# Mutating a minibinder against a phage XkdN-like protein

The target is a phage XkdN-like protein from an unclassified Lysinibacillus.

Target sequence: MNDKNLDKEDLLRVEDSIIDGLLRAVESNQTETKKVTISRDGKNLFSFSVNPIPEEKYDQIQDLATKFKDNKAGIKVPVETDHPKMRAMLIYEATIKEDRVRLWDNKDYWKATNVLTGTQLIEKALRAGEKSAVVQIIDDISGYTIEAEDMLKNSSEQEEE

Starting binder: SRDEMEDELHRLLYRFADSPSPEEAEAILDSIDELADDYYKEYDPPYYLWLRRIARRYRRALR

Backbone model:
Amino acid sequence: MNDKNLDKEDLLRVEDSIIDGLLRAVESNQTETKKVTISRDGKNLFSFSVNPIPEEKYDQIQDLATKFKDNKAGIKVPVETDHPKMRAMLIYEATIKEDRVRLWDNKDYWKATNVLTGTQLIEKALRAGEKSAVVQIIDDISGYTIEAEDMLKNSSEQEEE
Amino acid sequence: SRDEMEDELHRLLYRFADSPSPEEAEAILDSIDELADDYYKEYDPPYYLWLRRIARRYRRALR
Repeated sequence: MNDKNLDKEDLLRVEDSIIDGLLRAVESNQTETKKVTISRDGKNLFSFSVNPIPEEKYDQIQDLATKFKDNKAGIKVPVETDHPKMRAMLIYEATIKEDRVRLWDNKDYWKATNVLTGTQLIEKALRAGEKSAVVQIIDDISGYTIEAEDMLKNSSEQEEE
Repeated sequence: SRDEMEDELHRLLYRFADSPSPEEAEAILDSIDELADDYYKEYDPPYYLWLRRIARRYRRALR
């Protein structure tokens, strides 16, 4: 390839390929779905599908599961987080609407388990390890990676120096 | 253990809420970052990321 004078058609193809990749990324964020099956003692009990959760929604859910205390400077400090409740809320939010209606918001199941919300049903229906495993799936499809945060932490430290 | 990590984090956050001096506040935030890196990064990655963002926001507010 002549790097002094790239053909206009080659440059346009590269730009079109990048735009196509961007559009595919946007589409996958909107339609990426993962099916989860809860199994115990070698038997499948039920299944539901989850979507990615955007960062803003994670923050909202974490805030709702968190007790805040104001300090004297007016800063709200997140002093206690109810992690079981937070995980159940994340699972509820990530569950596709059809499966929320069928499972988590099913009033017959609420009556049978003596709960008042879909989140409470999740807390009763799933074991701690199952909730953690489902949340890990949600994290993976939502793009929360330790490598990405490590890059951000290193960049911030460099900027502060 | 997880319980010990959560107890230590709660102590640090309550201490930060008790309006420490700027130097003590920075030390508490450093301890929160260390606890996040050493424990929550593996045990609860979204909570780890949330803590990291909160600590950065508080450092900016202290400036």

All structures and binding effects described here are computed, not measured.

## Step 1: A17R

Binder A17, in helix 1, packs against target K69 and V77. Relative to the parent, here the starting design, A17R is predicted to weaken the association greatly, and no reliable pose emerges. A long cation may be hard to fit beside target K69 in this version of the binder.

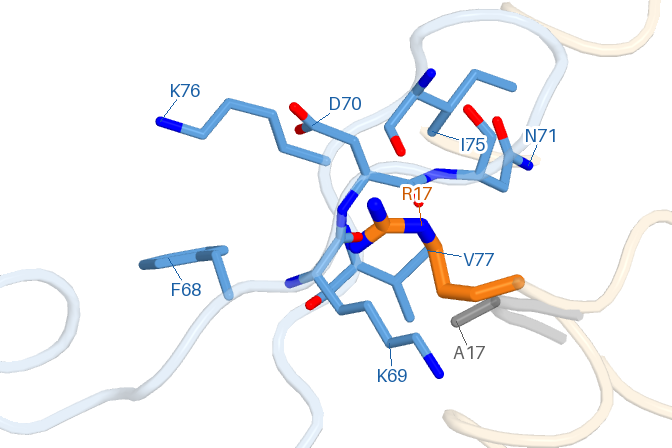
A17R overlaid on the parent's pose near target K69, N71 and V77, with the old side chain gray, the new one orange and target residues blue. Only one of the repeated predictions is pictured each time, with dashes for its possible hydrogen bonds; the text counts only contacts that most of the models share.

## Step 2: A17K/D37I/R52H

Besides A17, this step changes binder D37 in helix 2 and R52 in helix 3, which form salt bridges with target K153 and E149, respectively. Carrying these mutations, the binder has a far weaker predicted interaction than the parent, and its placement is uncertain. Removing two ion pairs could contribute, as could the lysine, but their effects cannot be separated.

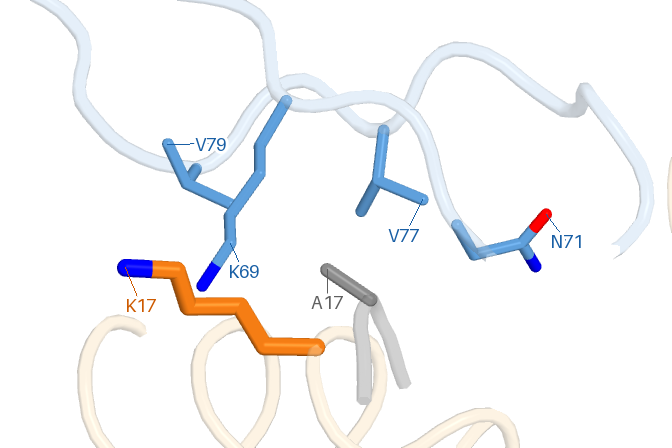
A17K overlaid on the parent's pose, with target K69, N71, V77 and V79.

## Step 3: L13K/L49F/I54T

Binder L13 rests on target V77, P78 and V79. In helix 3, L49 lies against target Y144 and E149, and I54 against target P78. The combination is predicted to be highly unfavorable and yields no trustworthy pose. Two greasy side chains around target P78 become polar at once, which is a plausible cause.

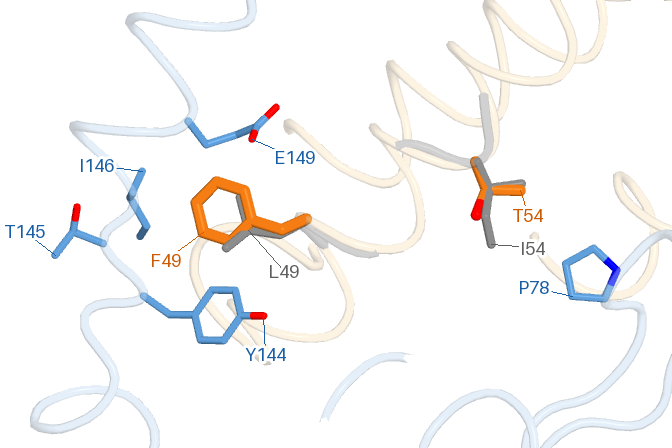
L49F and I54T overlaid on the parent's pose, with target P78, Y144 and E149.

## Step 4: S19R

Binder S19, in the loop after helix 1, touches target K72 and hydrogen-bonds to its backbone. Following S19R, the modelled complex is much less stable, with no well-defined arrangement. Arginine may be too bulky for this spot, and it brings positive charge toward a lysine.

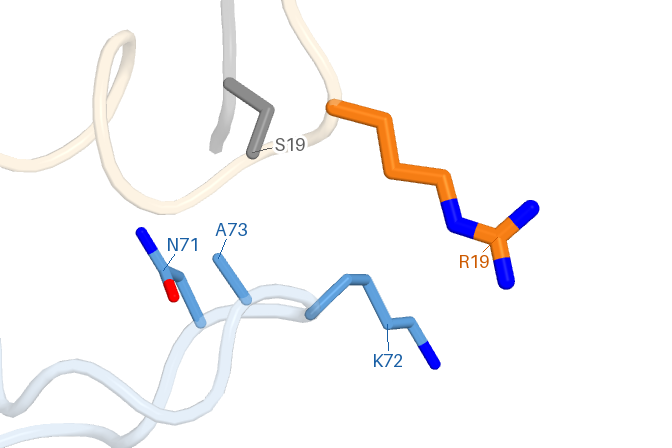
S19R with target N71, K72 and A73.

## Step 5: R53K

Binder R53, in helix 3, forms salt bridges with target E55 and D59. With R53K, the binder is predicted to rank above the parent. Lysine keeps both bridges, while binder W50 gains a hydrogen bond to target D63 and binder D44 comes near the like-charged target D139. The slimmer cation may let the helix settle differently without giving up its ion pairs. R53K is carried forward.

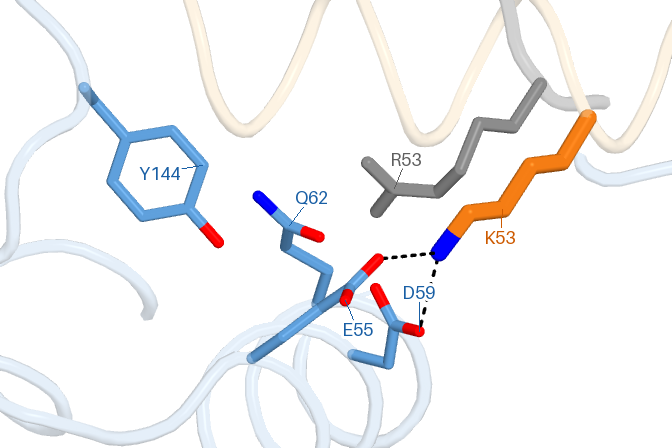
R53K with target E55, D59, Q62 and Y144.

## Step 6: Y14R/P45M/Y47F

Binder Y14 packs on target V79 and E80 and hydrogen-bonds to E80. In helix 3, P45 grazes target D139 and Y144, while Y47 lies on target T81, H83 and M86, hydrogen-bonding to T81. Relative to the parent, these mutations leave the predicted association about the same.

R14 only brushes target V79, but M45 packs on target Y144. F47 keeps the ring's packing, loses the bond to target T81, and adds packing and a backbone hydrogen bond at target Q62. Gains and losses may cancel, and the parent stays.

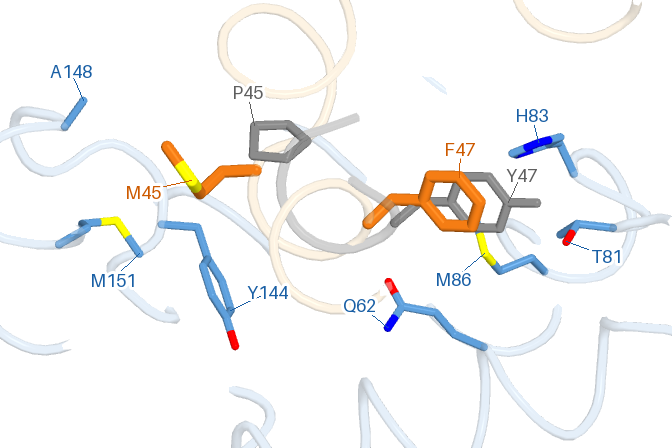
Y47F and P45M with target Q62, T81, H83, M86 and Y144.

## Step 7: L49E

Binder L49 packs on target Y144 in the current parent. Carrying L49E, the binder forms a predicted interaction that roughly matches the parent's. Glutamate hardly reaches the tyrosine, but binder P45 now packs there, perhaps compensating. Leucine seems dispensable, although the mutation is not kept.

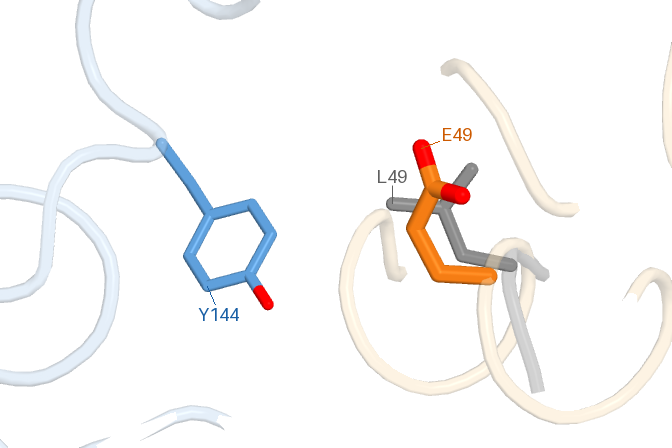
L49E beside target Y144.

## Step 8: E6W/A17V/W50I

Binder E6, in helix 1, contacts target H83, and A17 sits against target K69 and V77. Binder W50 spreads across target D59, Q62, T66 and P78 and hydrogen-bonds to D63. The set is computed to be strongly unfavorable, and the binder cannot be placed reliably. Isoleucine offers neither tryptophan's broad face nor its hydrogen-bond donor, though the other mutations may share the blame.

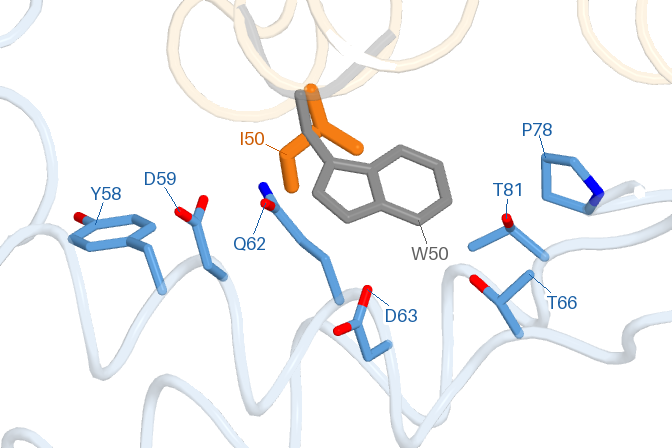
W50I overlaid on the parent's pose, with target D59, Q62, D63, T66 and P78.

## Step 9: F16Y/D18W/S19Y

At the end of helix 1, binder F16 packs on target V77, D18 forms a salt bridge with target K69, and S19 bonds to the backbone of target K72. Following these mutations, the predicted complex is far less stable.

Y16 and Y19 still pack on their partners, but the bond to target K72 is gone, and W18 merely skims target K69 and K72. Binder Y14 also stops packing on target E80. The added aromatic bulk apparently cannot replace the two polar links.

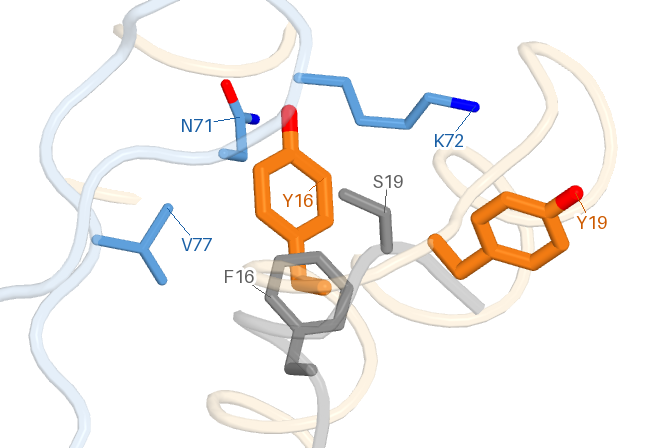
S19Y and F16Y with target N71, K72 and V77.

## Step 10: L13K

Binder L13 covers target V77, P78 and V79, and this time it changes alone. With L13K, the binder is expected to rank below the parent. Lysine retains only target V79, and binder E6 and Y14 lose their packing on target H83 and E80, despite some new contacts from helix 3. This nonpolar stretch of strand probably needs a hydrophobic partner.

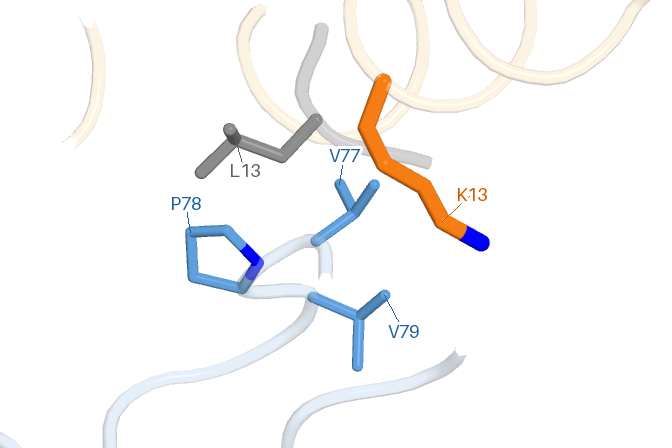
L13K with target V77, P78 and V79.

## Step 11: E6K/Y47R/I54Q

Binder E6 touches target H83, Y47 spans target T81, H83 and M86, and I54 rests on target P78. Relative to the parent, the three mutations weaken the computed association.

K6 makes only glancing contact with target H83. R47 holds target T81, hydrogen bond included, but lets go of H83 and M86. Q54 leaves target P78 and just brushes D63. All three give up packing, so the cost may be shared.

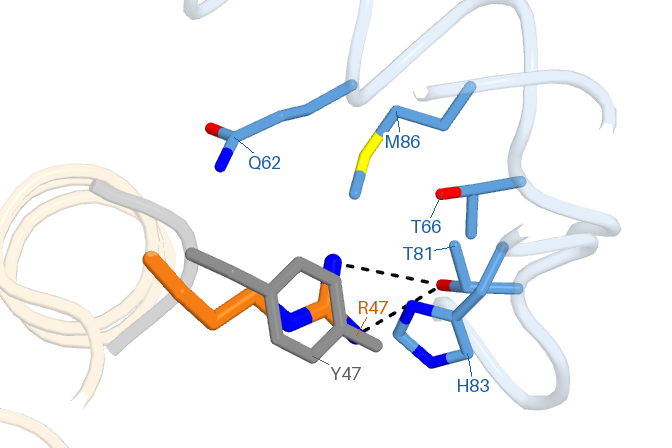
Y47R with target Q62, T81, H83 and M86.

## Step 12: P45D

Binder P45, at the start of helix 3, lightly touches target D139 and Y144. Carrying P45D, the binder is predicted to interact far more weakly than the parent does. The new carboxylate lies near target D139, and binder P46 loses its backbone hydrogen bond to target Q62. Since methionine was tolerated here in step 6, charge repulsion is a likelier explanation than the loss of proline.

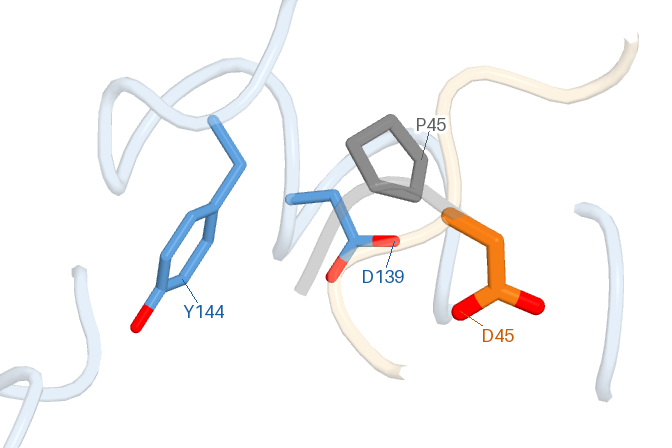
P45D with target D139 and Y144.

## Step 13: L13N/F16S/Y47L

Binder L13 and F16 both cover target V77, with L13 extending over P78 and V79, while binder Y47 lies on target T81, H83 and M86. Changing all three is predicted to be very unfavorable and leaves no dependable pose. Small polar residues would cover the valines poorly, and position 47 loses its ring, but no single cause is isolated.

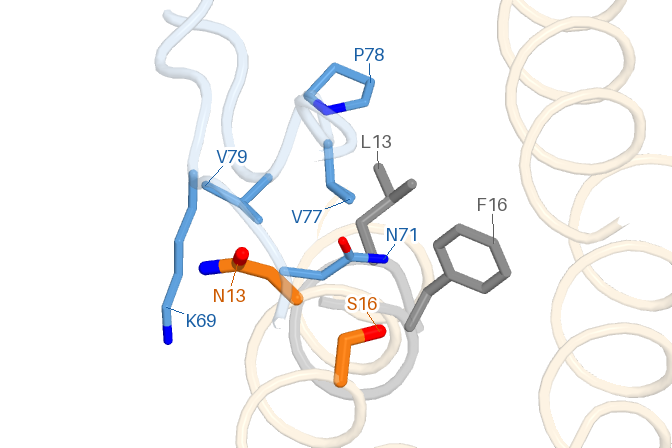
L13N and F16S overlaid on the parent's pose, with target V77, P78 and V79.

## Step 14: S19R

This mutation returns in the parent containing K53, where binder S19 still bonds to the backbone of target K72. Following S19R, the computed complex is again much less stable, and its pose is unresolved. Together with the tyrosine in step 9, this suggests that large side chains fit poorly here, at least in these backgrounds.

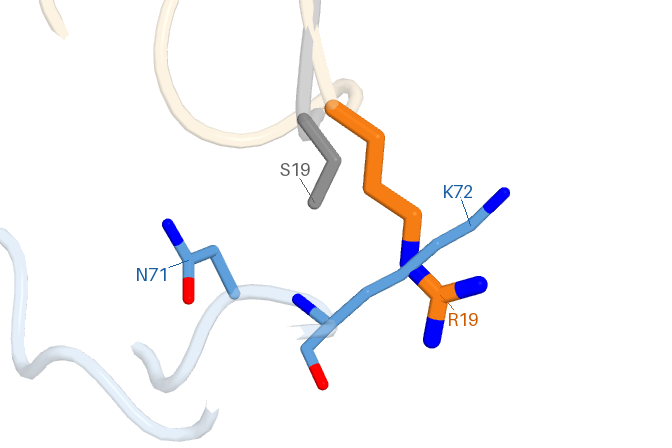
S19R overlaid on the parent's pose, with target N71 and K72.

## Step 15: P46T

Binder P46 nestles against target Y58, D139 and Y144, and its backbone hydrogen-bonds to target Q62. With P46T, the binder likely ranks below the parent in predicted binding. Threonine keeps the hydrogen bond and both tyrosine contacts but no longer packs on target D139. Proline's ring may fill this niche better and steady the first turn of helix 3.

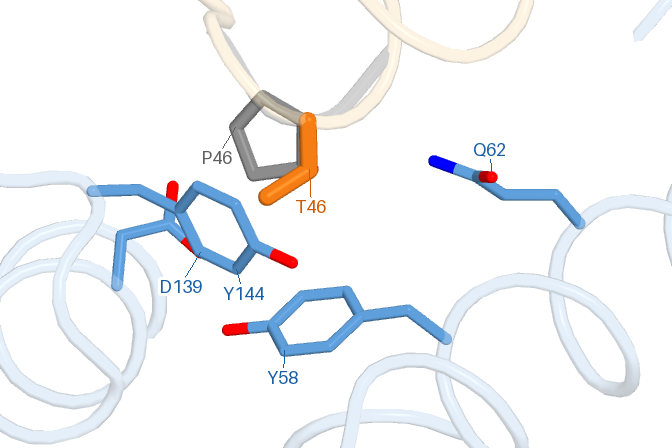
P46T with target Y58, Q62, D139 and Y144.

## Step 16: H10F/Y47R/W50Y

Binder H10, in helix 1, packs on target E80. Binder Y47 covers target T81, H83 and M86, and W50 reaches from target D59 to T66 and P78. Relative to the parent, this trio is predicted to weaken the association.

F10 spreads over target P78 through T81, but binder Y14 loses its hold on target E80. R47 adds a hydrogen bond to target Q62 and gives up M86. Y50 still bonds to target D63 but misses T66 and P78. These losses may outweigh the new contacts.

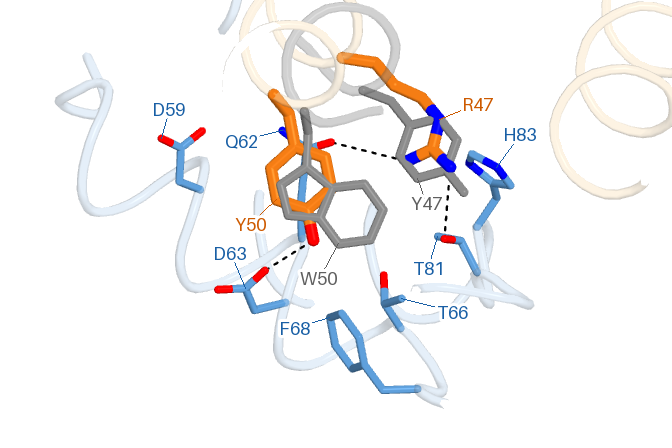
W50Y and Y47R with target Q62, D63, T66, T81 and H83.

## Step 17: Y58L

The binder's own Y58, late in helix 3, packs on target I75 and P78 and hydrogen-bonds to the backbone of target K76. Carrying Y58L, the binder forms a much stronger predicted interaction than the parent.

Leucine itself only grazes those residues. However, binder R57 takes over the bond to target K76, and binder A61 packs on target I75. Removing the ring may let the helix end sit more comfortably against the strand, so the benefit seems to come through the neighbors. Y58L is carried forward.

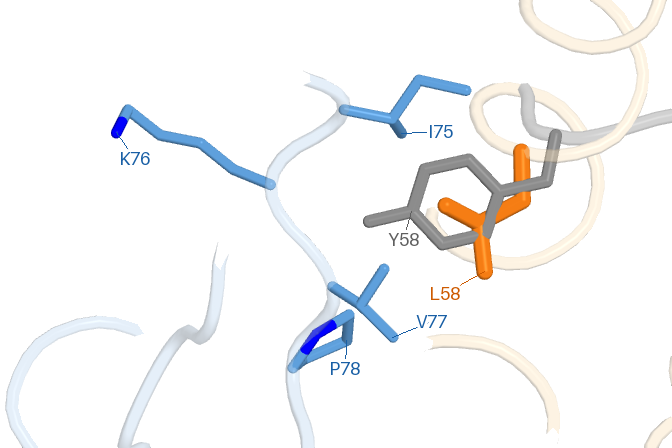
Y58L with target I75, K76, V77 and P78.

## Step 18: L13F/W50Y/L58Y

Binder L13 now packs on target V77 and P78, and W50 on target D59, Q62, T66 and P78. Binder L58 lightly touches target I75, K76 and P78. The combination is predicted to be unfavorable.

F13 keeps leucine's contacts, whereas Y50 shrinks to target Q62 and D63. Binder Y58 reclaims the bond to target K76, and the contacts gained by binder R57 and A61 vanish. Undoing step 17 probably explains at least part of the decline.

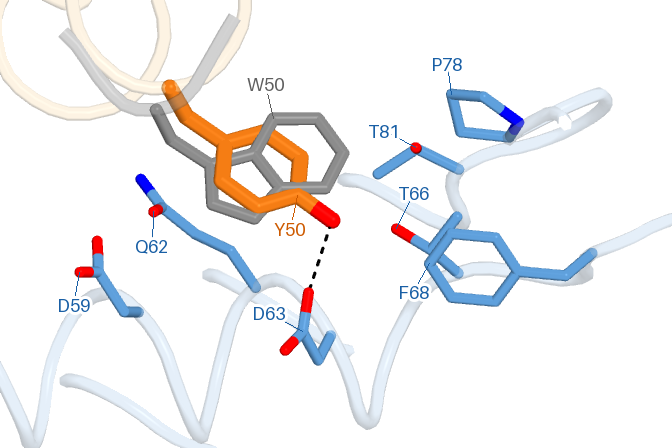
W50Y with target Q62, D63, T66 and P78.

## Step 19: L13F/A17R/L49R

Binder L13 lies on target V77 and P78, A17 on target V77, and L49 on target Y144. Following these mutations, the modelled complex is more stable.

F13 extends to target V79. R49 keeps its packing on target Y144 and adds a salt bridge to target E149. R17 lies along target K69, D70, N71 and V77, despite sharing a charge with K69, while binder S19 loses contact with target K72. Broader packing and the new ion pair may explain the gain, and all three mutations are kept.

A17R alone was predicted to be very damaging in step 1, so its effect may depend on the surrounding sequence, or its companions may offset it.

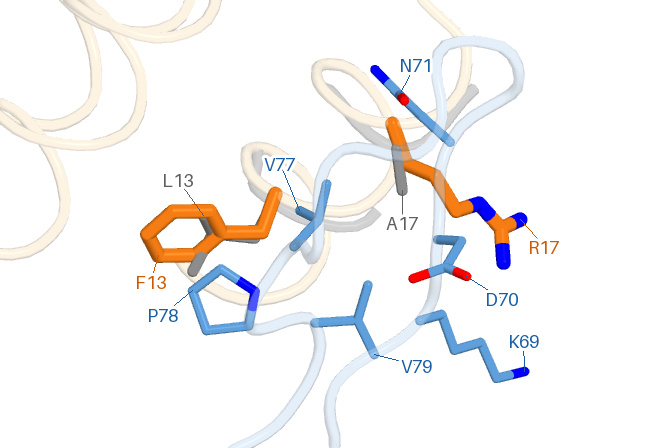
A17R and L13F with target K69, D70, N71, V77, P78 and V79.

## The resulting design

The best design carries L13F/A17R/L49R/R53K/Y58L. It is predicted to bind far better than the starting binder, with a confidently modelled interface.

Final binder: SRDEMEDELHRLFYRFRDSPSPEEAEAILDSIDELADDYYKEYDPPYYRWLRKIARRLRRALR

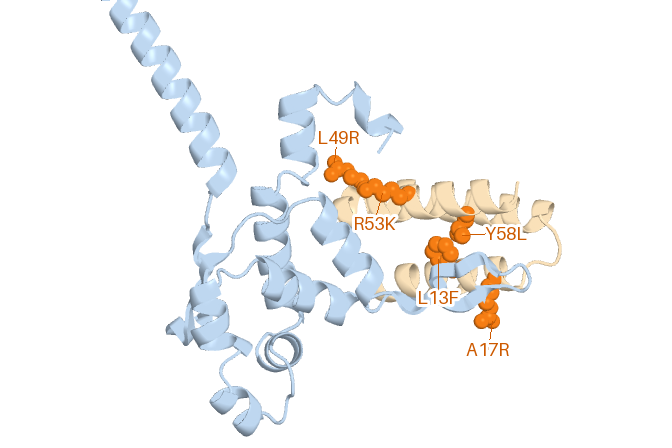
The final complex, with the target pale blue, the binder pale orange and side chains that differ from the start as orange spheres.

## What this target wants from a binder

The predictions favor hydrophobic cover for the target's V77–V79 strand, supplied by leucine or phenylalanine at binder position 13, with F16 and I54 alongside. They also favor an aromatic ring at binder position 47 against target T81, H83 and M86, and tryptophan at 50, linking target Q62, D63, T66 and P78. Evidence for positions 16, 47, 50 and 54 comes only from combined mutations.

Single mutations support proline at binder position 46, lysine at 53 facing target E55 and D59, and leucine rather than tyrosine at 58, which gives the largest predicted gain. Binder position 49 is permissive, and arginine there can pair with target E149.

The models argue against an acid at binder position 45 near target D139, a polar or charged residue at 13, and bulky side chains at 19. Arginine at 17 calls for caution, since it is accommodated only alongside the other mutations of the final design.